# Varying a minibinder against a bacterial cupin

The target is a bacterial Cupin 2 barrel domain-containing protein.

Target sequence: MSNFQNLEQIVSSLRADESTKNDPIKRTFVFDGEHLTANIGVISDSGNALHTQYDHDELLVIIEGNVKFRVGDEVQDVQKGDLVFIPKATLHGPMLEEGQSFAALSVFAPHFDRAKQNIVWDRDIKKVG

Starting binder sequence: SREAAIAENLAELRKIAEKYRKVPDPKGKKVYDLLMKLINAIEGGDIKKDTRKDLLQFLDIMTYFARSGNPKLEALASDAFHVVMILLDLVL

This is the structural model for those sequences.
Amino acid sequence: MSNFQNLEQIVSSLRADESTKNDPIKRTFVFDGEHLTANIGVISDSGNALHTQYDHDELLVIIEGNVKFRVGDEVQDVQKGDLVFIPKATLHGPMLEEGQSFAALSVFAPHFDRAKQNIVWDRDIKKVG
Amino acid sequence: SREAAIAENLAELRKIAEKYRKVPDPKGKKVYDLLMKLINAIEGGDIKKDTRKDLLQFLDIMTYFARSGNPKLEALASDAFHVVMILLDLVL
Repeated sequence: MSNFQNLEQIVSSLRADESTKNDPIKRTFVFDGEHLTANIGVISDSGNALHTQYDHDELLVIIEGNVKFRVGDEVQDVQKGDLVFIPKATLHGPMLEEGQSFAALSVFAPHFDRAKQNIVWDRDIKKVG
Repeated sequence: SREAAIAENLAELRKIAEKYRKVPDPKGKKVYDLLMKLINAIEGGDIKKDTRKDLLQFLDIMTYFARSGNPKLEALASDAFHVVMILLDLVL
């Protein structure tokens, strides 16, 4: 993995990938270091995408699109160039309408262990009971 | 096997619950009580009764400890969350 990447080239590649054409979340890891993990995603999931990451802070950088985004009790419209900080253990996520998408860089600290993802999805909580 | 995984994670959850019993913060005792209730429900096969209410209360307290600024309490909350979610995935 190169230490040098281009955001727009990666987003273009994700959008062009026929194998994931219908995936509501297209994602690739761009950096995976000792102390942080970064991925880029193209997200079109208009369902309930609210979730909480208990072990990680997240810095989100909007690369493309316009989206209503929740962090805790705050809801804001965000667009290309906006930064969103999500403290660990905070309910957050995009509130997309059908047909909307956006692209973003996500940086997680500390390093993200894919085998131990302490993530709870609001949609999964609503299924309990 | 699924049964072996449940038994292993129940044993781990009992150890975590005992650690919460010794936490000076009053919310530690509440976590202990919630974890023991979940363990008993899993062992008794009655997991769905009151589970959502108890899970929401557990998650609220895990959020409190995750934001405590105390690394030991933050790590314990991370472990508790992990084992609880594994168990719920195995039994639901």

Every structure and effect on binding described here is computed rather than measured.

## Round 1

If the binder's leucine 56 is changed to valine and arginine 67 to lysine, predicted binding goes up. The shorter Val56 only grazes target Ile125. Lys67 keeps arginine's hydrogen bond to target Thr90 but loses the one to the Ala89 backbone, while binder Arg52 gains one to the backbone of target Val128. These contacts do not clearly explain the gain. Both substitutions carry forward into the current lead.

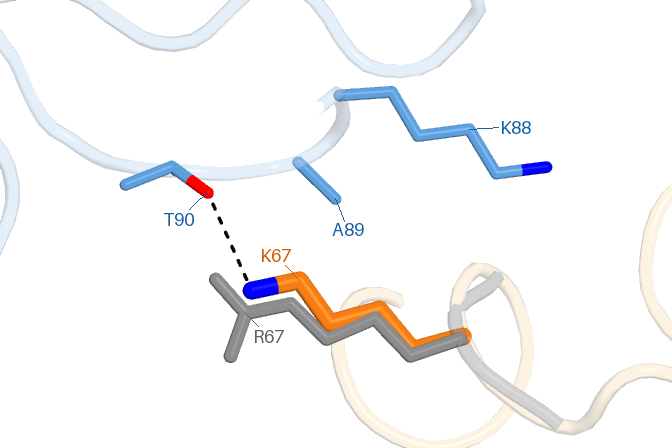
Arginine 67 (gray) to lysine (orange), beside target Lys88, Ala89 and Thr90 (blue). In every panel, a dashed line is a polar contact in that particular model; some don't hold up in repeat predictions, and the text doesn't count them.

## Round 2

If arginine 52 is changed to tyrosine and histidine 82 to glutamate, the binder is expected to bind far worse. The variant cannot be reliably placed on the target. In the current lead, Arg52 hydrogen-bonds to the backbone of target Lys126 and Val128, and His82 to target Asn118, so either substitution could remove an anchor.

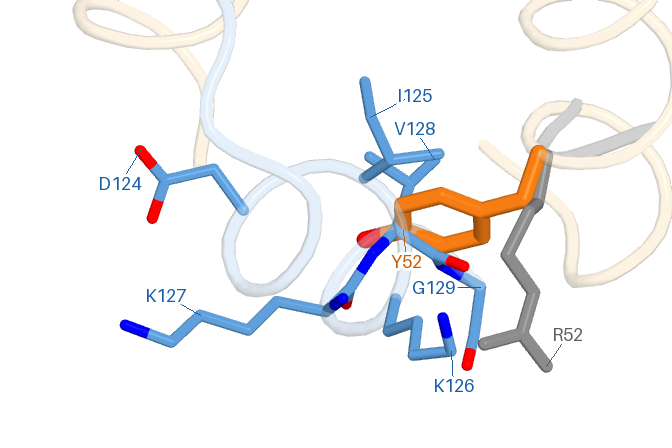
Arginine 52 to tyrosine, overlaid on the earlier pose beside target Asp124 through Gly129.

## Round 3

With lysine 67 to arginine and leucine 92 to glutamine, the modelled grip is about as tight as before. Arg67 regains its hydrogen bond to the backbone of target Ala89, while polar Gln92 only brushes target Val128, where leucine rested. The effects may be small or may cancel, and neither substitution is kept.

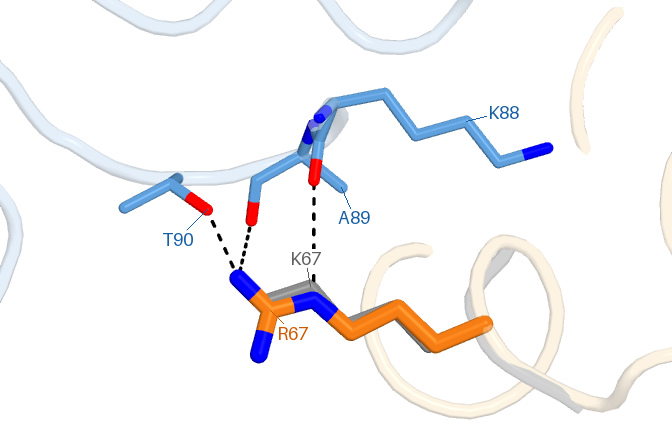
Lysine 67 to arginine, beside target Lys88, Ala89 and Thr90.

## Round 4

Changing leucine 59 to phenylalanine and serine 78 to valine yields a far looser predicted binder. No dependable complex emerges. The current lead's Leu59 sits against target Ile125, and its Ser78 hydrogen-bonds to target Asp55, Lys116 and Asn118. Valine's side chain cannot form hydrogen bonds, though phenylalanine may also fit poorly.

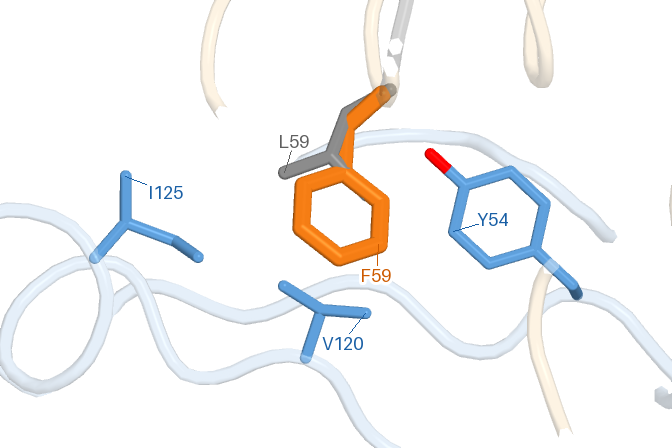
Leucine 59 to phenylalanine, beside target Tyr54, Val120 and Ile125.

## Round 5

If glutamate 74 to tyrosine and phenylalanine 81 to tyrosine are applied, predicted binding drops sharply. The binder's position becomes uncertain. Tyr74 lacks the charge for glutamate's salt bridge to target Lys88, and Tyr81 adds a hydroxyl that may be costly to bury where phenylalanine meets target Tyr54, Asn118, Ile119 and Val120.

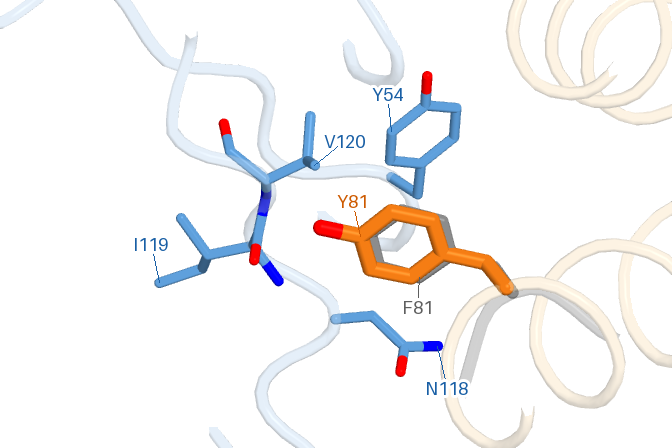
Phenylalanine 81 to tyrosine, overlaid on the earlier pose beside target Tyr54 and Asn118 through Val120.

## Round 6

If alanine 66 is changed to serine and serine 78 to aspartate, the binder is predicted to bind much worse. No trustworthy arrangement results. Asp78 would put a negative charge beside target Asp55, suggesting repulsion. Binder Ala66 hydrogen-bonds to target Lys88 through its backbone, which serine could in principle still do.

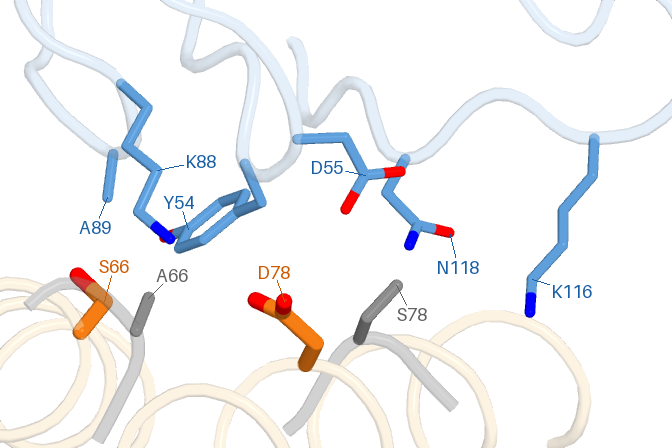
Serine 78 to aspartate and alanine 66 to serine, near target Asp55, Lys88 and Asn118.

## Round 7

With leucine 59 to lysine and alanine 66 to glycine, the computed grip is far looser. The binding geometry is unresolved. Lysine brings a charge to the hydrophobic contact with target Ile125, and flexible glycine may weaken the helix that reaches target Lys88.

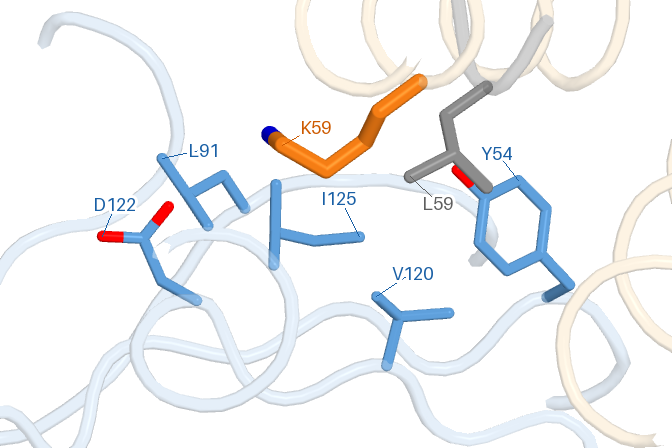
Leucine 59 to lysine, near target Tyr54, Val120, Asp122 and Ile125.

## Round 8

Changing aspartate 79 to leucine and histidine 82 to phenylalanine yields a looser predicted binder. Leu79 gives up the salt bridge to target Lys116. Phe82 lies against target Lys116 and Asn118 but lacks histidine's hydrogen bond to the latter. Binder Arg52 also loses its bond to the backbone of target Val128. Nonpolar contact seems a poor replacement for these polar links.

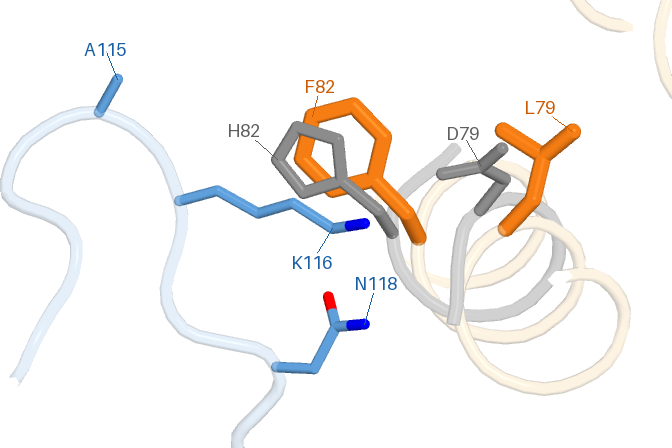
Histidine 82 to phenylalanine and aspartate 79 to leucine, beside target Ala115, Lys116 and Asn118.

## Round 9

If leucine 55 to phenylalanine and serine 78 to tyrosine are applied, expected binding falls steeply. The complex cannot be modelled with confidence. The large rings might disturb binder Leu55's fit against target Ile125, binder Ser78's hydrogen bonds around target Asp55, or both.

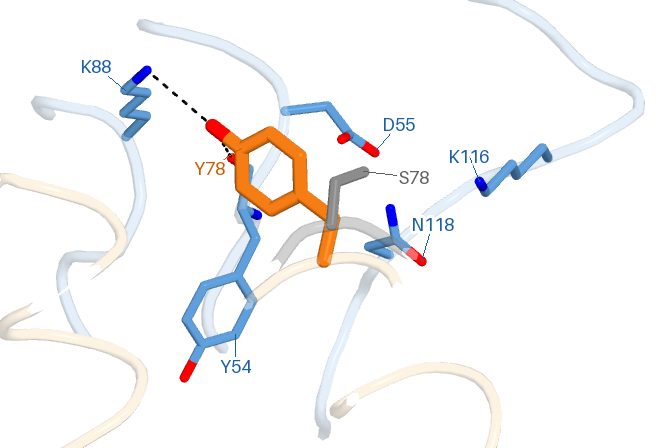
Serine 78 to tyrosine, near target Tyr54, Asp55, Lys116 and Asn118.

## Round 10

If serine 78 is changed to histidine and methionine 85 to leucine, the binder is predicted to bind better. His78 keeps a hydrogen bond to target Asp55 but loses those to Lys116 and Asn118, and Leu85 gives up methionine's contact with target Val120.

Elsewhere, binder Ala80, Val84 and Leu88 now meet target Tyr54, Val120 and Asp124, respectively. Binder Asp79 loses its salt bridge, and Arg52 and Phe81 no longer rest against target Val128 and Tyr54. The new packing may outweigh these losses. Both substitutions join the current lead.

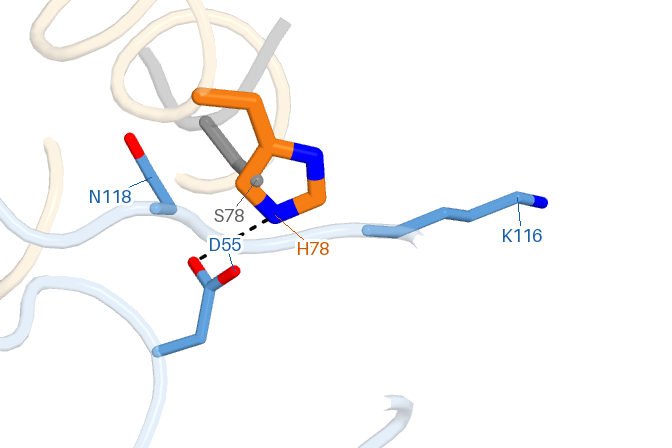
Serine 78 to histidine, beside target Asp55, Lys116 and Asn118.

## Round 11

With glutamate 74 to tryptophan and phenylalanine 81 to histidine, the predicted grip is much looser. The binder finds no convincing placement. As in round 5, the pair removes the charge facing target Lys88 and puts a more polar ring near target Asn118, so the two effects remain entangled.

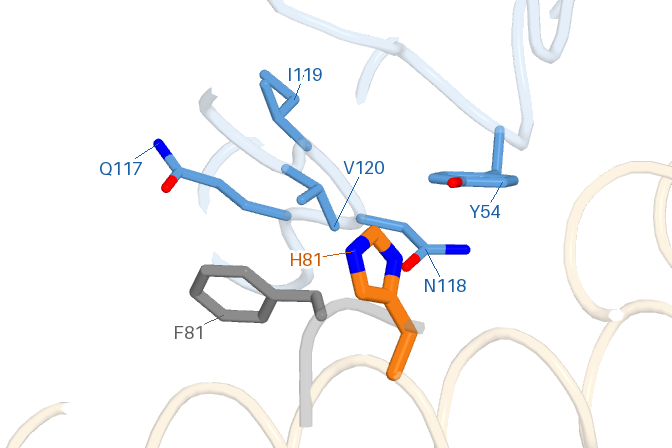
Phenylalanine 81 to histidine, overlaid on the earlier pose beside target Tyr54 and Gln117 through Val120.

## Round 12

If threonine 63 is changed to leucine and lysine 67 to tryptophan, the binder is expected to bind far worse. Its orientation is left in doubt. The current lead's Thr63 skims target Tyr54 and Ala89, and its Lys67 contacts Ala89 and hydrogen-bonds to target Thr90. Bulkier side chains may crowd these target loops.

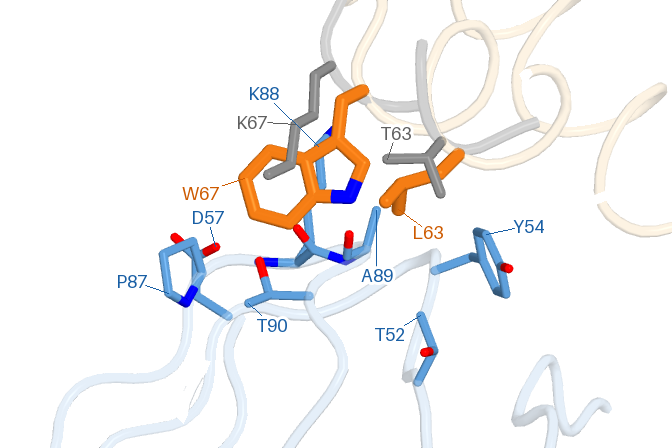
Lysine 67 to tryptophan and threonine 63 to leucine, overlaid on the earlier pose near target Tyr54, Ala89 and Thr90.

## Round 13

Changing lysine 48 to tyrosine and leucine 59 to phenylalanine sends predicted binding sharply down. No reliable contacts can be read. In the current lead, Lys48 hardly reaches target Gly129, whereas Leu59 nestles against target Ile125. Phe59 also features in round 4, making it the likelier cause, though it is never tested alone.

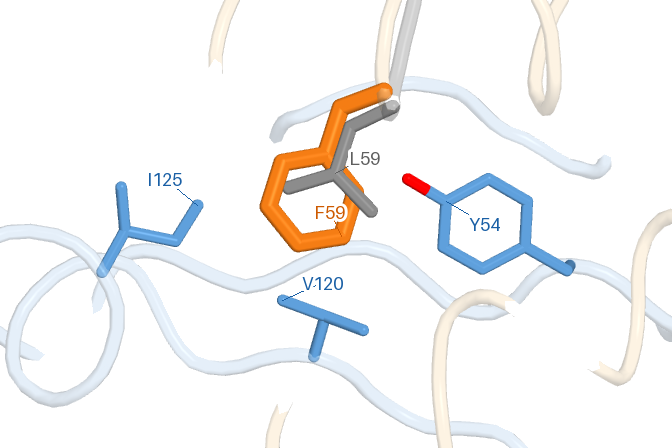
Leucine 59 to phenylalanine, overlaid on the earlier pose beside target Tyr54, Val120 and Ile125.

## Round 14

If histidine 78 is changed to serine and phenylalanine 81 to valine, the binder is predicted to bind far better. Ser78 again hydrogen-bonds to target Lys116 and Asn118 as well as Asp55. Val81 touches both target Tyr54 and Asn118, where phenylalanine reached only Asn118.

Binder Leu59 gains packing and a backbone hydrogen bond with target Tyr54, and binder Arg52 replaces Leu55 against target Val128. Binder Ala80 and Val84 lose their round 10 contacts. The smaller side chains may let the helices settle around Tyr54, though neither can be credited alone. Both carry forward.

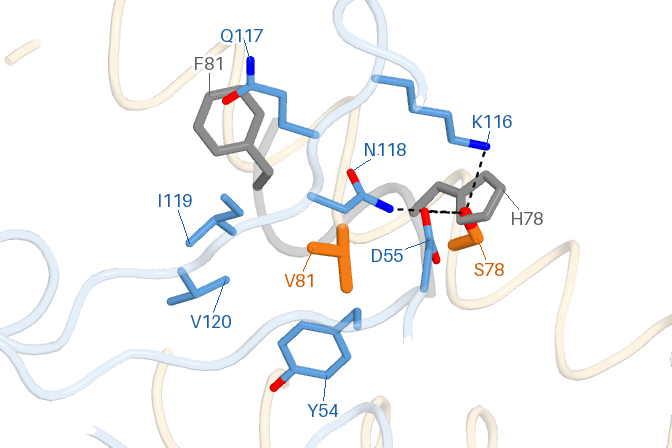
Histidine 78 to serine and phenylalanine 81 to valine, near target Tyr54, Asp55, Lys116 and Asn118.

## Round 15

With aspartate 79 to glutamate and valine 81 to threonine, the modelled grip is far looser. The current lead's Asp79 forms a salt bridge with target Lys116, which the longer glutamate loses despite its equal charge. Thr81 still meets target Tyr54 and Asn118 but swaps a methyl for a hydroxyl. Altered reach, added polarity or both could be responsible.

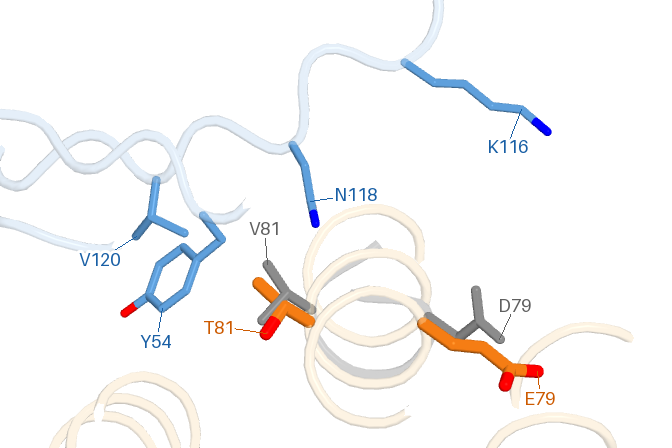
Valine 81 to threonine and aspartate 79 to glutamate, beside target Tyr54, Lys116, Asn118 and Val120.

## Round 16

Changing lysine 48 to serine and alanine 75 to aspartate yields a much looser predicted binder. No clear binding mode emerges, and the earlier contacts do not explain why: binder Lys48 only grazes target Val128 and Gly129, and binder Ala75 has no lasting partner on the target.

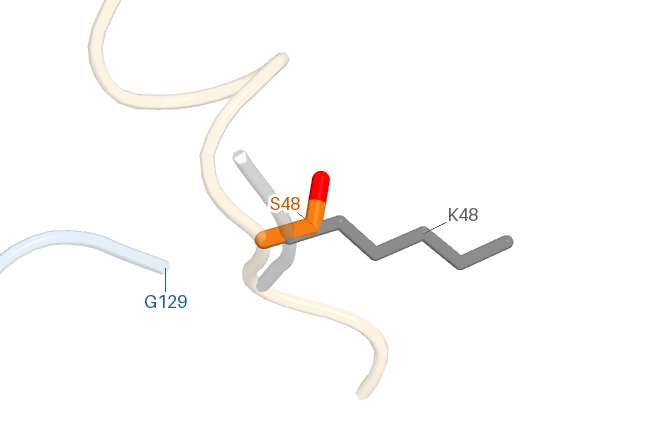
Lysine 48 to serine, overlaid on the earlier pose beside target Gly129.

## What the predictions favor

The best design comes from round 14 and is predicted to bind far better than the start, with a confidently modelled interface. It carries leucine 56 to valine, arginine 67 to lysine, phenylalanine 81 to valine and methionine 85 to leucine.

Final sequence: SREAAIAENLAELRKIAEKYRKVPDPKGKKVYDLLMKLINAIEGGDIKKDTRKDLVQFLDIMTYFAKSGNPKLEALASDAVHVVLILLDLVL

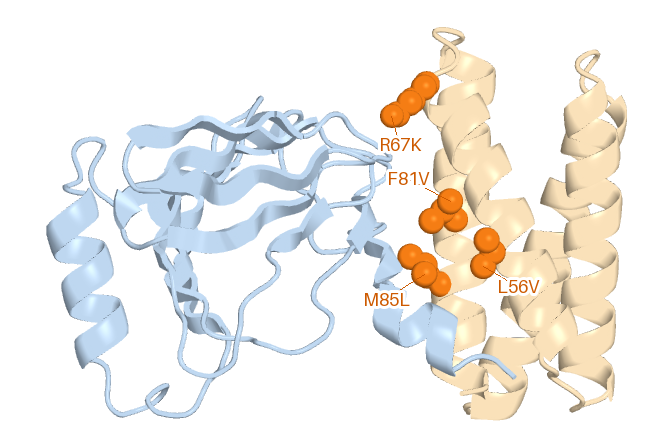
The final complex, with the target pale blue, the binder pale orange and side chains that differ from the start as orange spheres.

Two binder helices carry the interface. Because substitutions come in pairs, preferences at single positions are inferences.

On the third helix, the predictions favor leucines at 55 and 59 against target Ile125, and Arg52 bonding to the backbone of target Lys126. Binder Leu59, Met62 and Thr63 surround target Tyr54, while lysine or arginine at 67 reaches target Thr90.

On the fourth helix, they favor acidic Glu74 and Asp79 opposite target Lys88 and Lys116, with His82 beside target Lys116 and Asn118. Position 78 suits a hydrogen-bond donor for target Asp55: serine makes the fullest network, and histidine is tolerated, though the tyrosine variant fares badly. Nonpolar Val81 and Leu85 together cover target Tyr54, Asn118 and Val120.

The predictions disfavor variants that remove the acidic side chains, lengthen Asp79, add polarity at 81, put a ring or charge at 59, or add bulk at 63 and 67.